Student: How does a small helical binder grip a surface where charged side chains lie among greasy and aromatic ones? The target is a tail fiber assembly protein.

Its sequence is: MKWNGDMWVDDPDAQRAKLVADATQHKTDLLNLADYKISILQDAVTYNLATDEESSMLESWRKFRVLVNRINENDPQNIIWPESPE

The starting minibinder is: SRRRRLRRAFRERLREFFERAEQLHAQGVSPKELAKLFEENFKRFSEELGMSPFNRIQRFSQFNYYFNRFIYEIQAQ

In silico complex, binder last:
Amino acid sequence: MKWNGDMWVDDPDAQRAKLVADATQHKTDLLNLADYKISILQDAVTYNLATDEESSMLESWRKFRVLVNRINENDPQNIIWPESPE
Amino acid sequence: SRRRRLRRAFRERLREFFERAEQLHAQGVSPKELAKLFEENFKRFSEELGMSPFNRIQRFSQFNYYFNRFIYEIQAQ
């Protein structure tokens, strides 16, 4: 894996724009992941196939999705990403 | 659980890396050399923690974001 910020090292305005873009992409990726995990866990709960662990994980992913959705990607210096359940 | 231990171990490795990166920056190590250390350290973390290919991609994205923010902040000073 390779550092993706090298081309903007000597341009602070471009570096900030890169941070906003990276935060936007990361937020989108996390929301898509959460949606996927929730859909599978919800199906298990809906059909009474869920283990206790799966039910707990569903709650954790839903809380995570709420927190990620509240992230302000346009203020990248102040972002604290919530811990994913996995 | 294993998942919780992996999250905690990764967070500790991030903290340790940035503490060292701050010290190296204060000693005059360039952003480009810090980027080499970032890449080398993430590779080592992923191997030591047994990251799956999927987890590795997600963890790299998070680490890279924090590294780029670190570089931005030290250049703005």
């Amino acid at each position: 894996m390779k550092w993706n910020g090298d081309m903007w090292v000597d341009d602070p305005d471009a570096q900030r724009a890169k941070l906003v873009a990276d935060a936007t992409q990361h937020k989108t990726d996390l929301l898509n992941l959460a949606d996927y995990k929730i859909s599978i866990l919800q199906d298990a709960v809906t059909y009474n196939l869920a283990t206790d662990e799966e039910s707990s994980m569903l709650e954790s992913w839903r809380k995570f999705r709420v927190l990620v959705n509240r992230i302000n990607e346009n203020d990248p210096q102040n972002i604290i990403w919530p811990e994913s359940p996995e | 659980s294993r998942r919780r231990r992996l999250r905690r171990a990764f967070r500790e490795r991030l903290r340790e890396f940035f503490e060292r990166a701050e010290q190296l920056h204060a000693q005059g190590v360039s952003p480009k050399e810090l980027a080499k250390l970032f890449e080398e350290n993430f590779k080592r973390f992923s191997e030591e923690l047994g990251m799956s290919p999927f987890n590795r991609i997600q963890r790299f994205s998070q680490f890279n974001y924090y590294f780029n923010r670190f570089i931005y902040e030290i250049q703005a000073q």

Tutor: It must cover the greasy patches while finding partners for any polar groups it buries. The structures and binding outcomes we discuss are all computed, not measured.

Student: Does I71Q, in the binder's helix 3, leave binding better or worse than the start?

Tutor: Neither; predicted binding looks about equal. An amide replaces a hydrophobic branch, but neither version docks convincingly, so the start remains the running best.

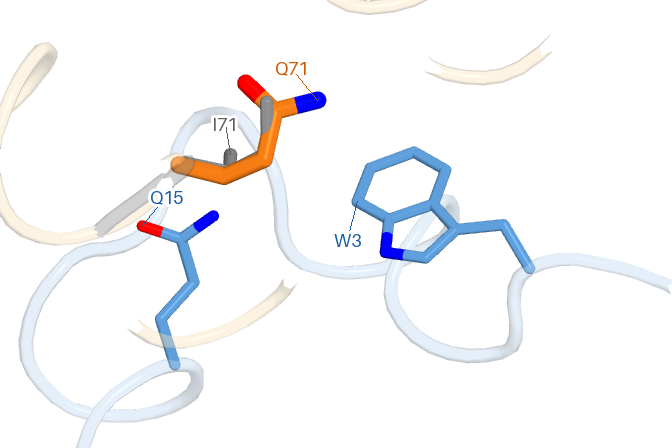
Close-up of I71Q near target W3 and Q15, with the old side chain gray, the new one orange and target residues blue. Only one of the repeated predictions is pictured each time, with dashes for its possible hydrogen bonds; the discussion ignores those that don't recur across predictions.

Student: Do R56P, N68Y, R69P and Q75M, all in helix 3, help or harm?

Tutor: They harm predicted binding. Proline tends to disrupt helices, but without a reliable pose that explanation is a guess.

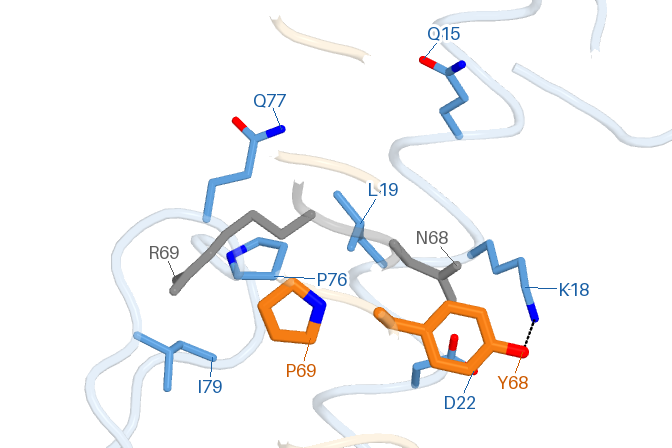
N68Y and R69P with target Q15, K18, L19, D22, P76, Q77 and I79.

Student: How do R11K, A35E, F38M and E73A, spread across the helices, affect affinity?

Tutor: No discernible effect is predicted. Charges shift and a ring goes, yet the binder's placement stays uncertain.

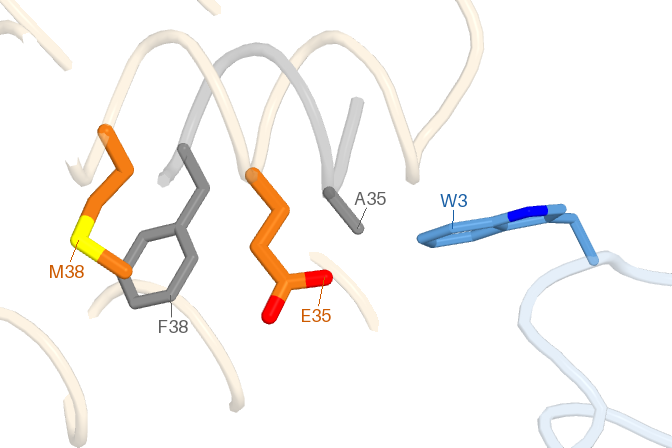
A35E and F38M with target W3.

Student: With R7W in helix 1 and F60D, N64T and F67W in helix 3, is affinity gained or lost?

Tutor: Lost, in the prediction. There are no dependable contacts to single out a cause.

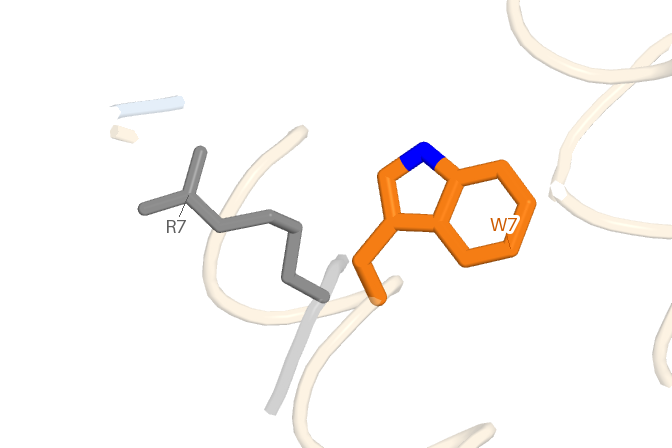
R7W, with the old binder laid onto the new pose and no target residue close enough to draw.

Student: Is binding better or worse with E39R in helix 2, plus Q58N, F67Y and Y72I?

Tutor: Modelled binding is about equal. Even with a charge reversed, no clear pose emerges.

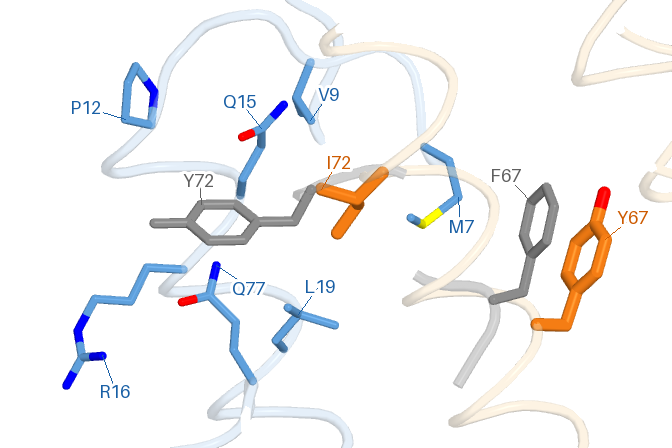
Y72I and F67Y with target M7, V9, P12, Q15, R16, L19 and Q77.

Student: Do E16Q, A35V, R59Y and R69S help or harm?

Tutor: They are predicted to harm. Several charges disappear, but the docking is too uncertain to say which change matters.

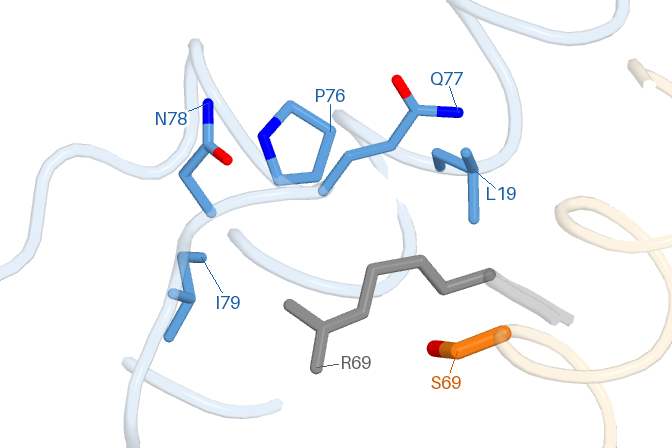
R69S with target L19, P76, Q77, N78 and I79.

Student: What does R69K alone do to affinity?

Tutor: Predicted affinity decreases. Lysine keeps the charge, so arginine's flat guanidinium group may matter, though no trustworthy pose shows how.

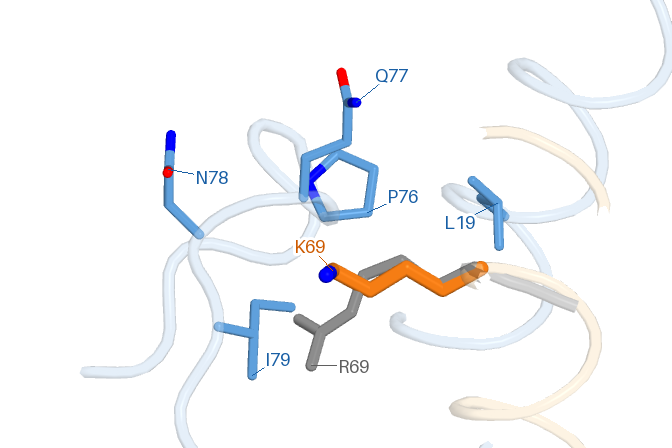
R69K with target L19, P76, Q77, N78 and I79.

Student: Does the variant with E39R, R69K, Y72H and Q75Y gain or lose affinity?

Tutor: It loses predicted affinity, again without settling on the target. R69K is unfavorable alone, so the others need not be responsible.

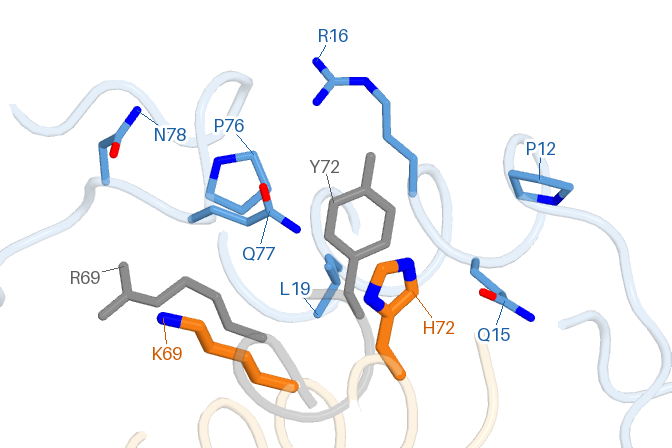
Y72H and R69K with target P12, Q15, R16, L19, P76, Q77 and N78.

Student: Is Y72L, late in helix 3, better or worse than the running best?

Tutor: Better, by prediction, and it becomes the running best. A credible pose appears, with leucine against target Q15. A compact aliphatic group may fit there more easily than tyrosine's ring. Isoleucine brought no gain earlier, but other edits accompanied it.

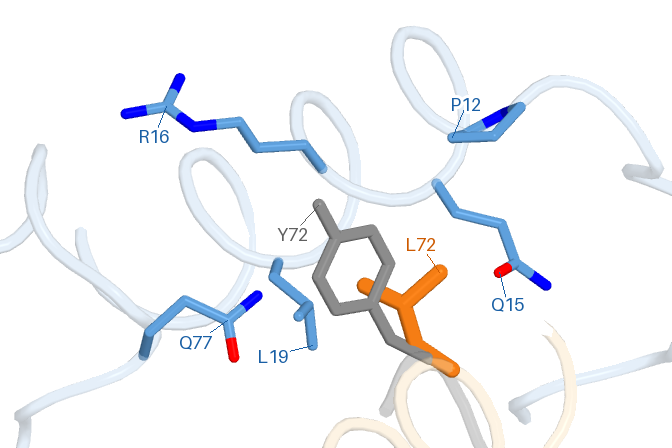
Y72L with target P12, Q15, R16, L19 and Q77.

Student: Does R69Q help or harm that design?

Tutor: It harms predicted binding greatly, and the pose becomes unreliable. Arginine rests against target L19 and Q77 and hydrogen-bonds to the backbone of P76, Q77 and I79. Glutamine probably lacks the reach and donors to replace it.

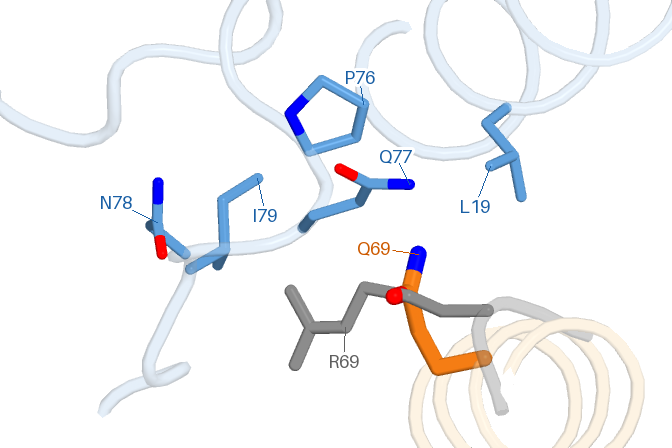
R69Q with target L19, P76, Q77, N78 and I79.

Student: And the effect of R69I on affinity?

Tutor: Computed affinity drops sharply, with no secure pose. Isoleucine's side chain cannot hydrogen-bond to that target loop. The lysine result suggests charge alone is insufficient too.

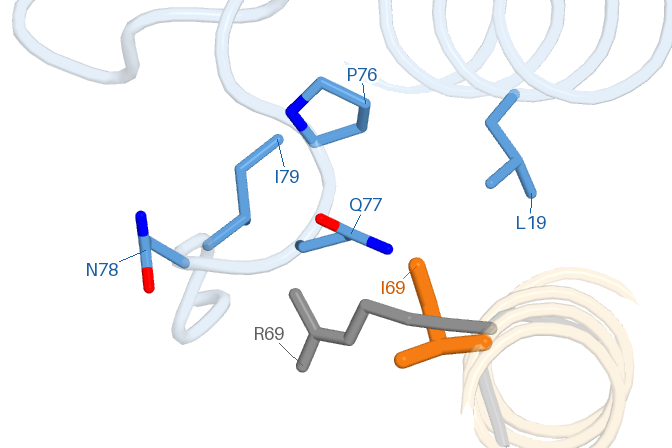
R69I with target L19, P76, Q77, N78 and I79.

Student: Does Q62F, midway along helix 3, gain or lose affinity?

Tutor: It loses much of its predicted affinity. Glutamine lies against target W81, whereas phenylalanine leaves the docking uncertain. The rigid ring may be too bulky there.

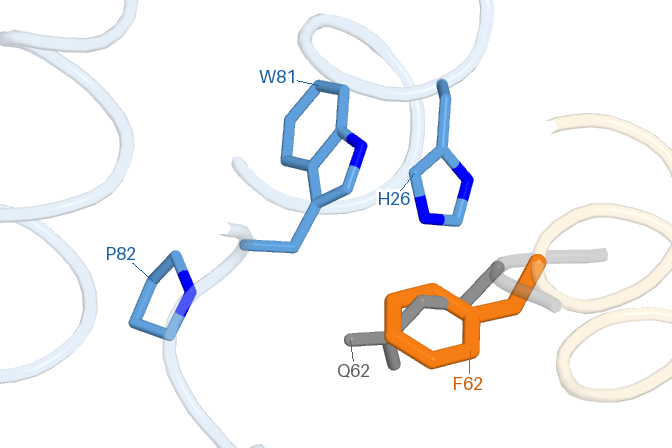
Q62F with target H26, W81 and P82.

Student: Do R7H, R56V, S61L and N68V leave binding better or worse?

Tutor: Far worse in the model, with no convincing pose. Binder R7 had a salt bridge to target E83, S61 a hydrogen bond to H26, and N68 hydrogen bonds to W3 and N4, while R56 only grazed M1. Losing those polar links could explain it, but no edit is isolated.

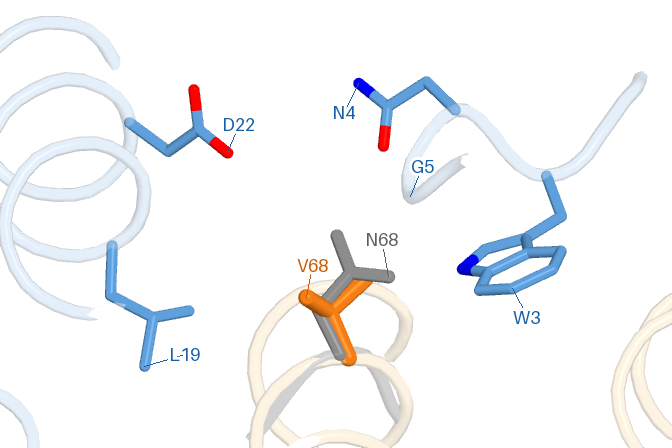
N68V, with the variant laid onto the earlier design's pose, beside target W3, N4, G5, L19 and D22.

Student: Does N68S by itself help or harm?

Tutor: It helps predicted binding greatly and gives a new running best. Serine hydrogen-bonds to target K18 and D22 instead of W3 and N4. Elsewhere, binder R7 bonds to the target's S84 backbone, F54 meets Y36, and I57 shifts from M1 to D29, while binder Q62 and Y66 give up interactions with target W81. The smaller polar group seems to let the helix reseat.

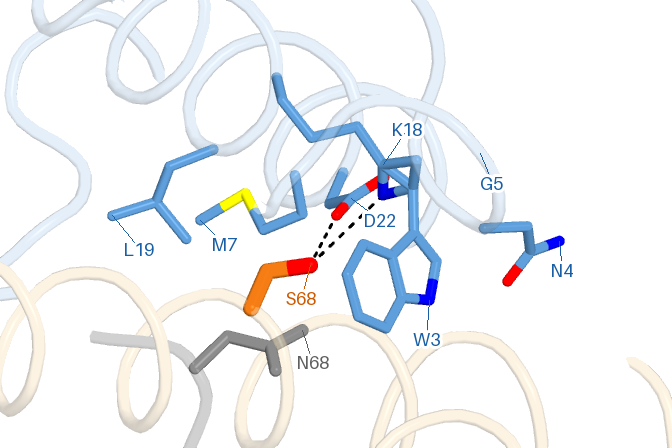
N68S with target W3, N4, G5, M7, K18, L19 and D22.

Student: How does K32E, in helix 2, affect affinity?

Tutor: There is no discernible predicted effect, so it is not kept. Neither side chain touches the target consistently, which probably makes the charge reversal harmless.

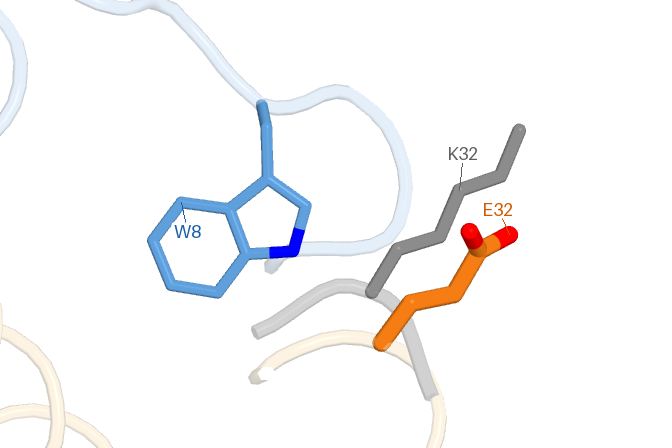
K32E with target W8.

Student: Does N64Y, in helix 3, gain or lose affinity?

Tutor: The predicted loss is large. Asparagine hydrogen-bonds to target D22; with tyrosine, the pose is no longer dependable. A long aromatic group probably cannot fit where that short amide does.

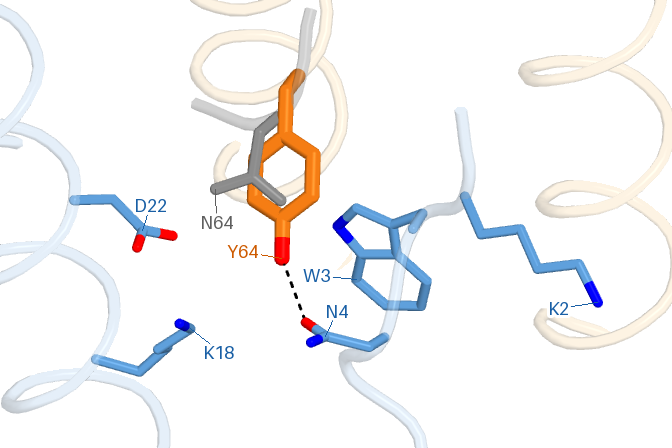
N64Y with target K2, W3, N4, K18 and D22.

Student: Is L72K better or worse than the running best?

Tutor: Much worse, as modelled, and the docking turns uncertain. Leucine now covers target Q15 and L19. Lysine likely brings a poorly accommodated charge to that packing site.

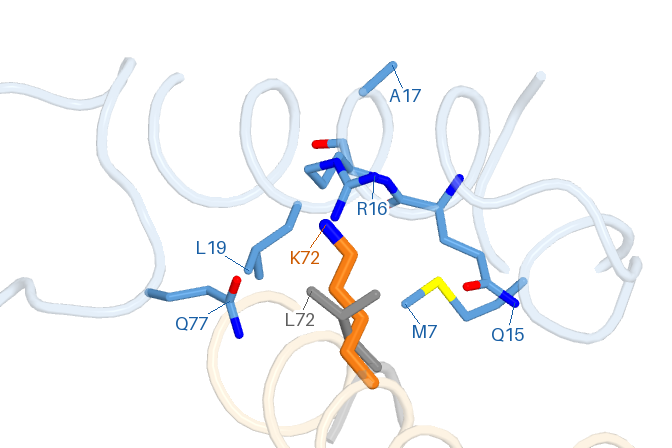
L72K, with the variant laid onto the earlier design's pose, beside target M7, Q15, R16, A17, L19 and Q77.

Student: Do P31L, F54V, Q62S and F67M help or harm?

Tutor: Neither, really, in the prediction, so the running best stands. Binder position 31 has no lasting contact either way. V54 only brushes target L33 and Y36, where phenylalanine packed, and M67 loses target W3. S62 keeps glutamine's packing and backbone hydrogen bond with target H26. Binder S68 gains target L19, while Y66 leaves target W81. Either the lost packing is dispensable or the changes offset each other.

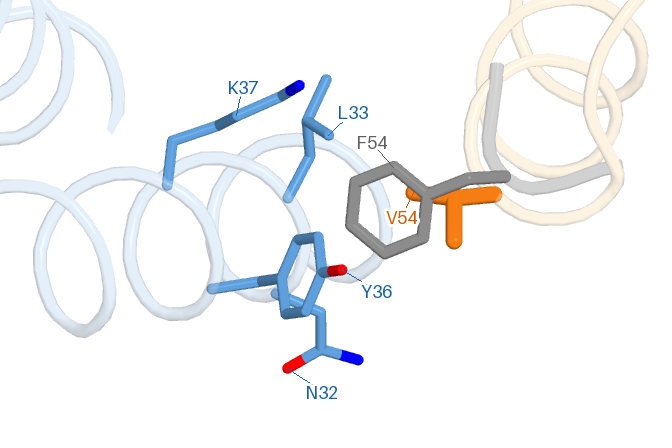
F54V with target N32, L33, Y36 and K37.

Student: What is the effect of R3D and H25Y in helix 1, with K32E and I57R?

Tutor: Predicted affinity increases, and these edits are kept. Binder position 3 trades a salt bridge with target E86 for one with K37, though it stays against the now like-charged E86. R57 retains isoleucine's packing on target D29, adds a salt bridge to it and reaches M1. Binder positions 25 and 32 still make no regular contact. Binder Q58 loses its links to target H26 and L30, and R59 its bond to the E86 backbone. The new charge pairs plausibly help, but no edit can take the credit alone.

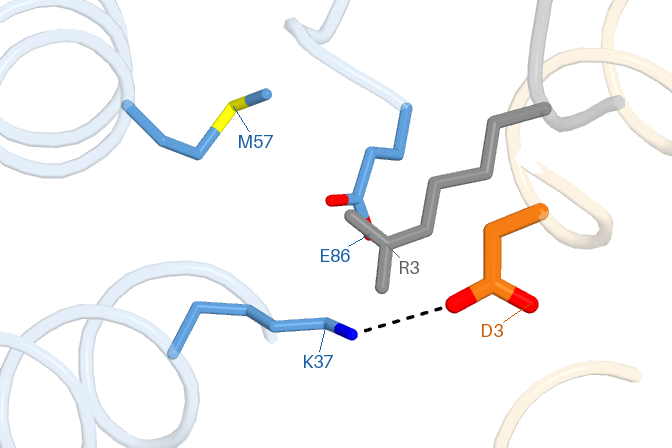
R3D with target K37, M57 and E86.

Student: Which design is best overall?

Tutor: That last one, with a confident modelled interface and far better predicted binding than the start. It carries Y72L, N68S, R3D, H25Y, K32E and I57R.

Its sequence is: SRDRRLRRAFRERLREFFERAEQLYAQGVSPEELAKLFEENFKRFSEELGMSPFNRRQRFSQFNYYFSRFILEIQAQ

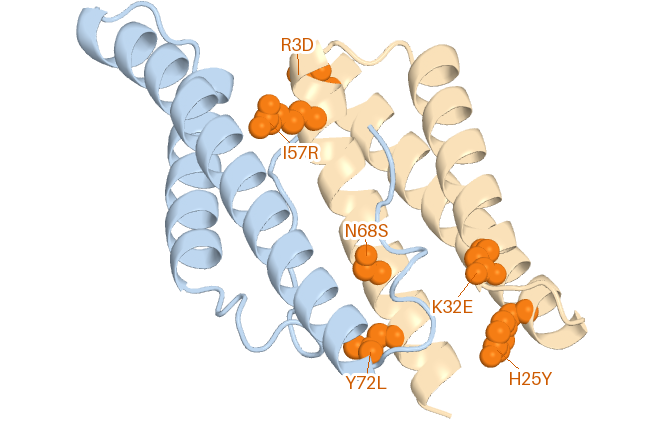
The whole final complex, with the target pale blue, the binder pale orange and side chains that differ from the start as orange spheres.

Student: So what does this target want from a binder?

Tutor: The predictions favor helix 3 as the main contact surface, with leucine at 72 against target Q15, serine at 68 bonding to W3, K18 and D22, and asparagine at 64 bonding to D22. They favor arginine at 69 over every replacement tried, although its only final contact is packing on target L19.

Less directly tested, binder S61 bonds to target H26 and D29, Y65 covers L19, A23 and W81, and A35, F38, F67 and I71 surround target W3. Charges pair around this center: binder R7 and R11 with target E83, R57 with D29, and D3 with K37.

The predictions argue against bulky rings at binder positions 62 and 64, lysine at 72, and giving up the arginine at 69.